Mutations in a nanobody designed against sulfopyruvate decarboxylase

The target was sulfopyruvate decarboxylase from a Deltaproteobacteria bacterium, with the sequence: MKDSVVHEVVDSLKEAGVKFVSYLPDSWFKKIYFRFLDDPDFITRPVSNEGVGVGLCCGAWLGGMKAVMLMENTGVRMACDQLARLGMSVGLPCFMIIPYRGDIGDKPTYAVAHGKTMLPVLEALQIPYLIVRDEGQIRQGIRRCLTTLSATNYHVALIMGAEVCVEDL

The starting nanobody, numbered sequentially and not by an antibody scheme, was: QVQLQESGGGLVQAGGSLRLSCKASGINLISYSTTWYRQAPGKERELVALILPGGSTITVDSVKGRFTISRDNVQNTVYLEMNNLKPEDTAVYYCNAVNPESIADYWGQGTQVTVSS

All structures and binding effects described here were computed predictions, and experiments might show otherwise.

Mutation of I to T at position 103, in the binder's CDR3, was expected to weaken binding relative to the starting design, which served as the reference (the best design so far). Binder I103 had rested against L130, I131 and V132, a nonpolar stretch of a target strand, whereas the variant could not be placed reliably on the target. Threonine is smaller and carries a hydroxyl group, so it may have suited this surface poorly. The mutation was not kept.

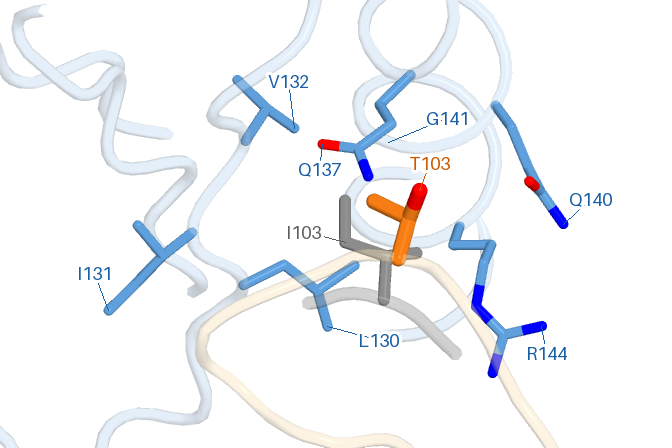
I to T at binder position 103, with the old side chain in gray, the new one in orange and target residues, including L130, I131 and V132, in blue. The close-ups each come from a single predicted structure, whose polar contacts are dashed; the text follows the consensus of the predictions, so the two can differ.

The variant combining N to F at position 96 with S to R at position 102 probably bound worse, according to the prediction. In the reference CDR3, N96 hydrogen-bonded to target R144, and S102 to the backbone of target Q137. Phenylalanine cannot replace the asparagine's hydrogen bond, and arginine is far longer than serine. However, no dependable binding arrangement emerged, and the two effects could not be separated. Both mutations were dropped.

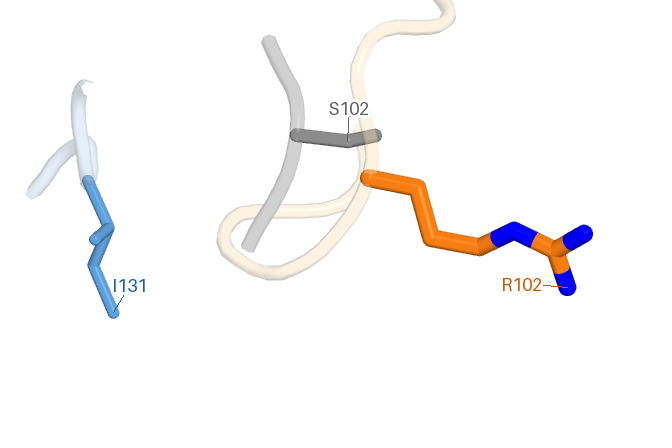
S to R at binder position 102 near target I131, with the variant laid onto the reference pose.

Versus the reference, S to K at position 102 together with D to Y at position 105 was predicted to bind worse. Binder S102 had bonded to the backbone of target Q137, and binder D105 had formed a salt bridge with target R144. The new contacts were uncertain. Removing an acid and adding a base plausibly made CDR3 a poorer partner for a site bearing arginines, although neither change was tested alone. The reference was unchanged.

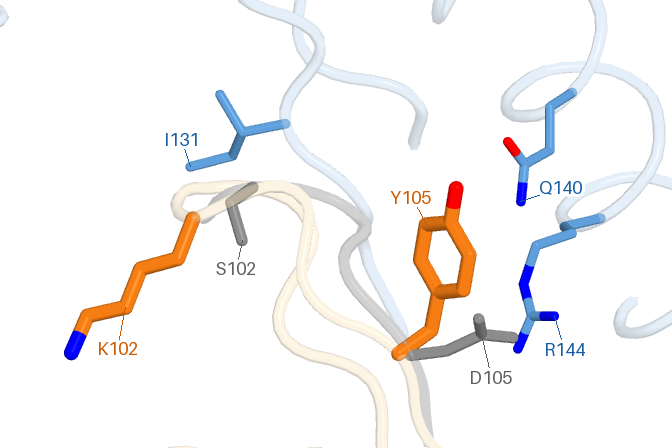
S to K at binder position 102 and D to Y at position 105, laid onto the reference pose beside target I131, Q140 and R144.

In the model, I to P at position 103 seemed to hurt binding. The isoleucine's packing against target L130, I131 and V132 gave way to a complex with no well-defined geometry. Proline offers less nonpolar reach and restricts the backbone, and either property could have been responsible. Isoleucine was retained.

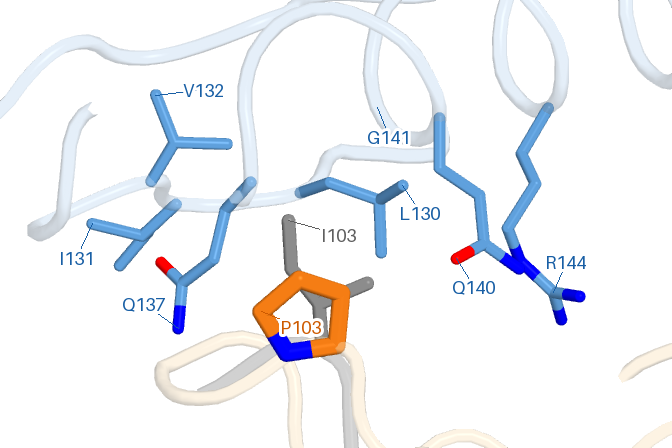
I to P at binder position 103, with target residues including L130, I131 and V132.

Binding was evaluated for G to Y at position 54 combined with I to L at position 103, and the pair was predicted to help. In the binder's CDR2, G54 had made a backbone hydrogen bond to target E123, while Y54 lay against both E123 and Y129 of the target. Binder L103 kept the isoleucine's contact with target L130 and met Q137 in place of I131 and V132. Nearby, binder L52 lost its contact with target E123. The aromatic ring may have supplied packing that glycine could not, but the gain could not be assigned to either mutation. This variant became the reference.

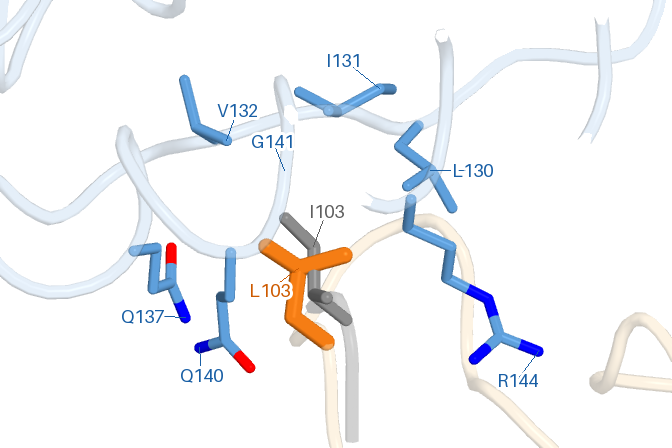
I to L at binder position 103, with target residues including L130, V132 and Q137.

Mutation of L to T at position 103 rendered the modelled binder much less sticky toward the target. Leucine had touched target L130 and Q137, and the threonine variant had no trustworthy placement. Threonine had now fared poorly in two backgrounds, which suggested a preference for a larger, nonpolar side chain here. Leucine stayed.

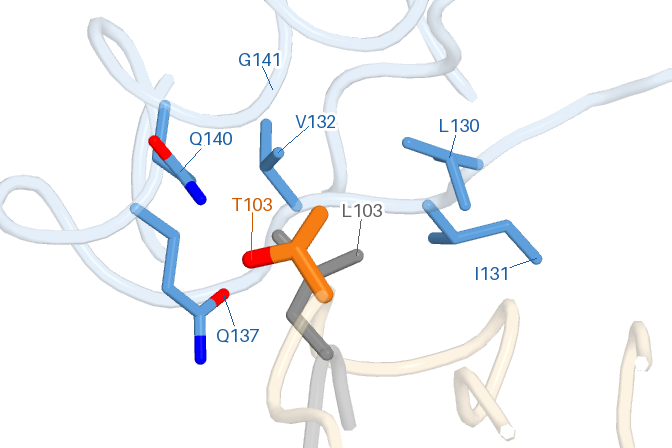
L to T at binder position 103, with target L130, Q137 and their neighbours.

Mutation of L to G at position 103 was expected to weaken binding. Glycine has no side chain to take over the packing against target L130 and Q137, and it may also have loosened the loop. The complex was too uncertain to show why the loss was smaller than with threonine. The variant was set aside.

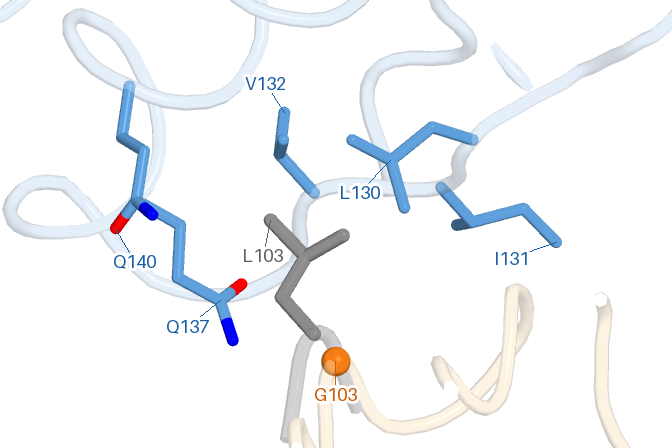
L to G at binder position 103, beside target L130, I131, V132, Q137 and Q140.

The variant with L to V at position 52 probably bound far worse, as computed. Binder L52, in CDR2, had sat against P128 in a target loop, and no reliable complex was obtained with valine. Because valine is also nonpolar, its shorter reach or its branching next to the backbone was the more likely cause. L52 was kept.

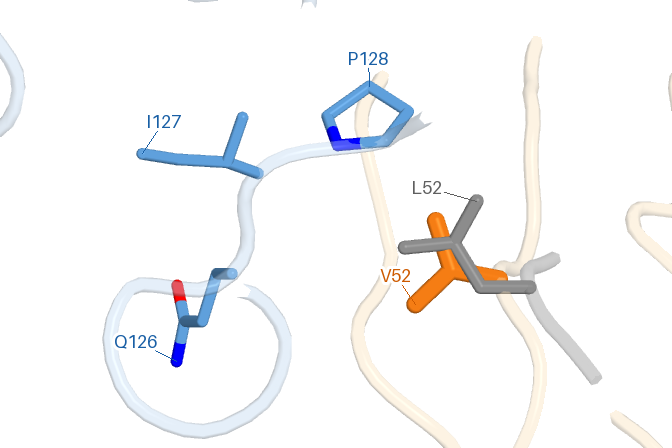
L to V at binder position 52, beside target Q126, I127 and P128.

Compared with the reference, L to V at position 103 was predicted to bind worse. Like leucine, valine touched target Q137, but it contacted Q140 on the same target helix instead of L130 on the strand. This suggested that nonpolar character was not enough, and that the side chain also needed the length to span helix and strand. The mutation was not carried forward.

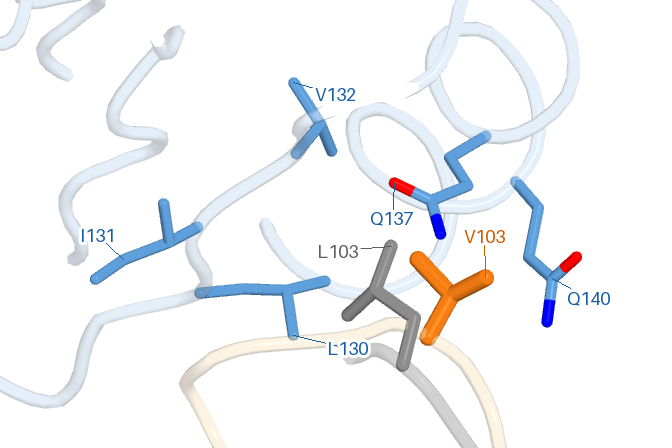
L to V at binder position 103, with target residues including L130, Q137 and Q140.

Mutation of Y to D at position 54 appeared to hurt predicted binding severely. The tyrosine had lain against target E123 and Y129, while the aspartate variant could not be positioned with confidence. Loss of the ring and repulsion between the new acid and target E123 were both plausible causes. Tyrosine was retained.

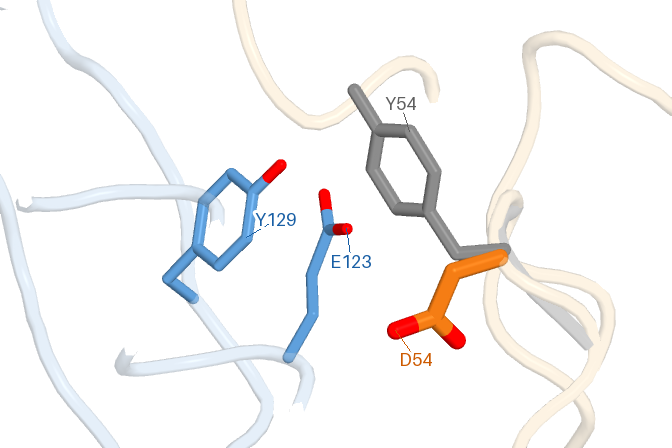
Y to D at binder position 54, laid onto the reference pose beside target E123 and Y129.

Binding was computed for P to F at position 100, which hurt it greatly. Binder P100, in CDR3, had nestled against target Y129 and L130, with its backbone hydrogen-bonded to that of target I131. The variant's contacts could not be established. Proline's compact, rigid ring may have held the loop in shape for pairing with the target strand, a role that phenylalanine would fill poorly. The reference stood.

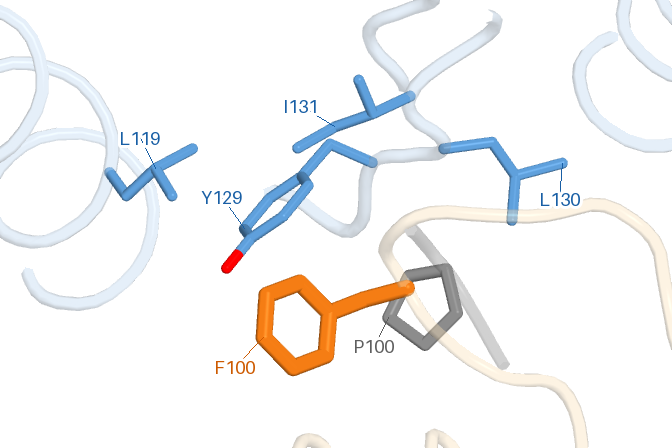
P to F at binder position 100, beside target L119, Y129, L130 and I131.

Mutation of D to E at position 105 made the binder stickier toward the target in the prediction. Binder D105, although salt-bridged in the starting design, only grazed target R144 in the current reference. E105 formed a salt bridge with that arginine and a hydrogen bond to target Q140. Glutamate's extra methylene group presumably brought the same negative charge within reach of these helix residues. This variant, which also carried Y54 and L103, became the reference.

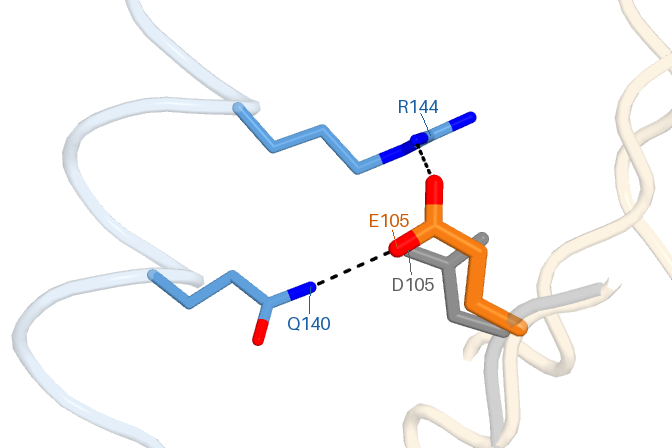
D to E at binder position 105, beside target Q140 and R144.

On this new background, L to V at position 52 was expected to weaken binding sharply. Leucine had still been in contact with target P128, and valine again left the binder's placement unresolved. The gain in CDR3 evidently did not make up for a shorter side chain in CDR2, and the mutation was discarded.

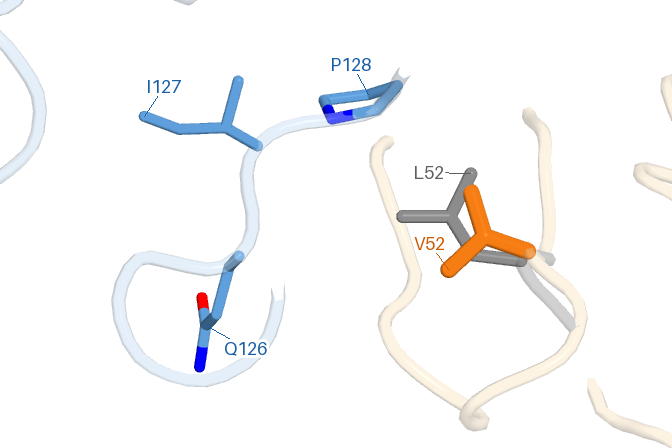
L to V at position 52 of the binder, with target Q126, I127 and P128.

The variant pairing P to S at position 100 with L to I at position 103 probably bound far worse, judging by the model. Binder P100 had packed against target Y129 and L130 and paired with the I131 backbone, and binder L103 had met target L130 and Q137. Neither replacement had contacts that could be trusted. Since isoleucine had been accommodated in the starting design, loss of the proline was the likelier cause, but this variant did not isolate it. Neither mutation was kept.

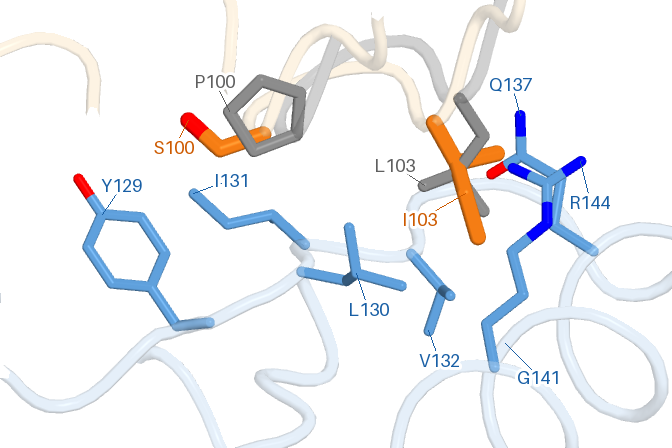
P to S at binder position 100 and L to I at position 103, with target residues including Y129, L130, I131 and Q137.

Versus the reference, S to E at position 33 was predicted to bind far better. Binder S33, in CDR1, had made no consistent contact with the target, whereas E33 formed a salt bridge with target R144. The longer, acidic side chain apparently recruited an idle position to an arginine already engaged by binder E105. As the only change, it could be credited with the gain, and the variant became the reference.

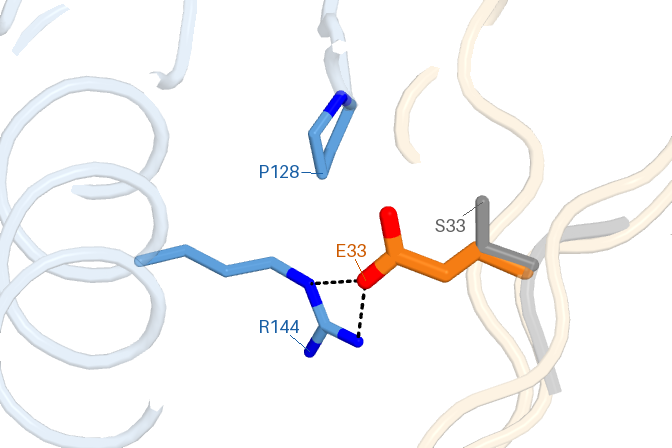
S to E at binder position 33, beside target P128 and R144.

Together, L to W at position 50 and L to R at position 103 seemed to hurt computed binding badly. Binder L50, in CDR2, had only brushed target T148 and T152, while binder L103 lay against target V132 and Q137 in this reference. No convincing complex was found for the variant. Tryptophan may have been too bulky, or arginine may have put a charge against a partly nonpolar surface, and the two possibilities could not be distinguished. Both mutations were dropped.

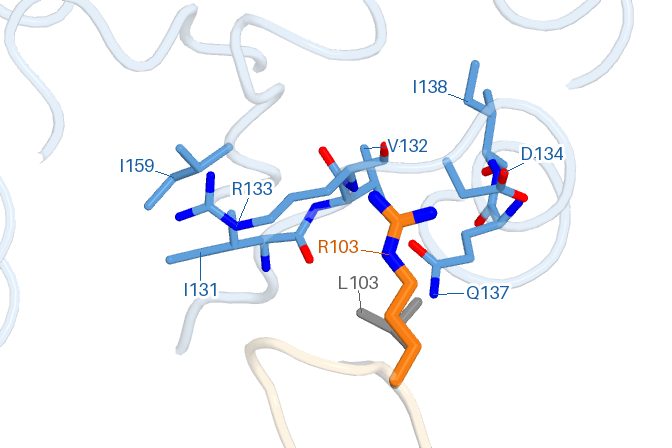
L to R at binder position 103, laid onto the reference pose among target residues including V132, R133 and Q137.

Binding was evaluated for N to T at position 28 with S to G at position 56, which neither clearly helped nor hurt in the prediction. Binder position 28, in CDR1, made no lasting target contact with either residue. In CDR2, S56 had rested on target Q126, which G56 scarcely reached, while binder L52 gained a contact with it. These small shifts may have offset each other. The reference was retained.

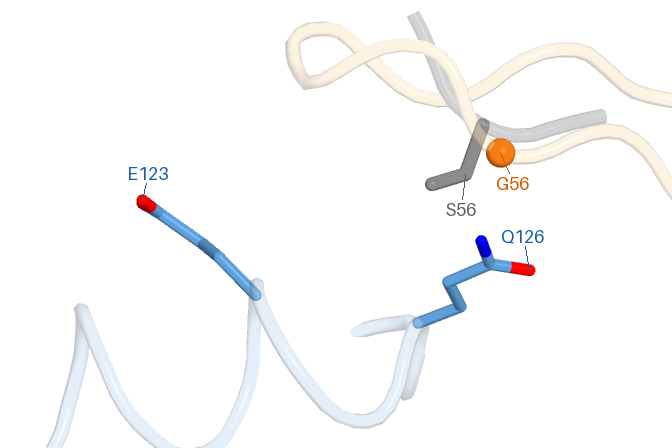
S to G at binder position 56, beside target E123 and Q126.

The best design overall carried S to E at position 33, G to Y at position 54, I to L at position 103 and D to E at position 105. It was predicted to bind far better than the starting design, and its interface was modelled with confidence. Its sequence was: QVQLQESGGGLVQAGGSLRLSCKASGINLISYETTWYRQAPGKERELVALILPYGSTITVDSVKGRFTISRDNVQNTVYLEMNNLKPEDTAVYYCNAVNPESLAEYWGQGTQVTVSS

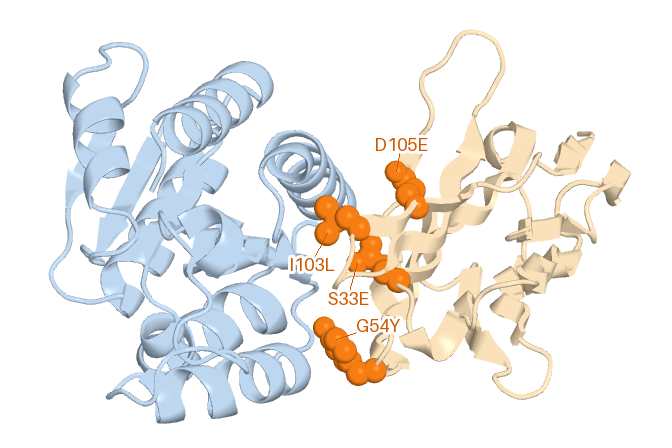
The whole final complex, with the target in pale blue, the binder in pale orange and the side chains that differ from the start as orange spheres.

Taken together, the predictions favored a binder that surrounded target R144 with acidic and polar groups. Glutamates at binder positions 33 and 105 formed salt bridges with it, and each improved predicted binding as a single change. In the final complex, binder T35 and N96 also hydrogen-bonded to this arginine, and binder V98 lay against it. Along the target strand, the predictions favored proline at binder position 100, whose backbone paired with target I131, and a large aliphatic residue such as leucine at position 103, spanning target V132 and Q137.

In CDR2, they favored leucine at position 52 against target P128, and tyrosine at position 54, which contacted target E123 and Y129 and hydrogen-bonded to the I127 backbone. Binder L47, I58 and V60 added nonpolar contacts around target T148, A151 and T152, but were never varied. The changes to avoid, on these predictions, were shortening position 52, placing an acid at position 54, replacing the proline at position 100, and putting a small or polar residue or a proline at position 103. Basic residues in CDR3 and aromatic residues at positions 50, 96 and 105 were also disfavored, with less certainty because they appeared only in paired mutations.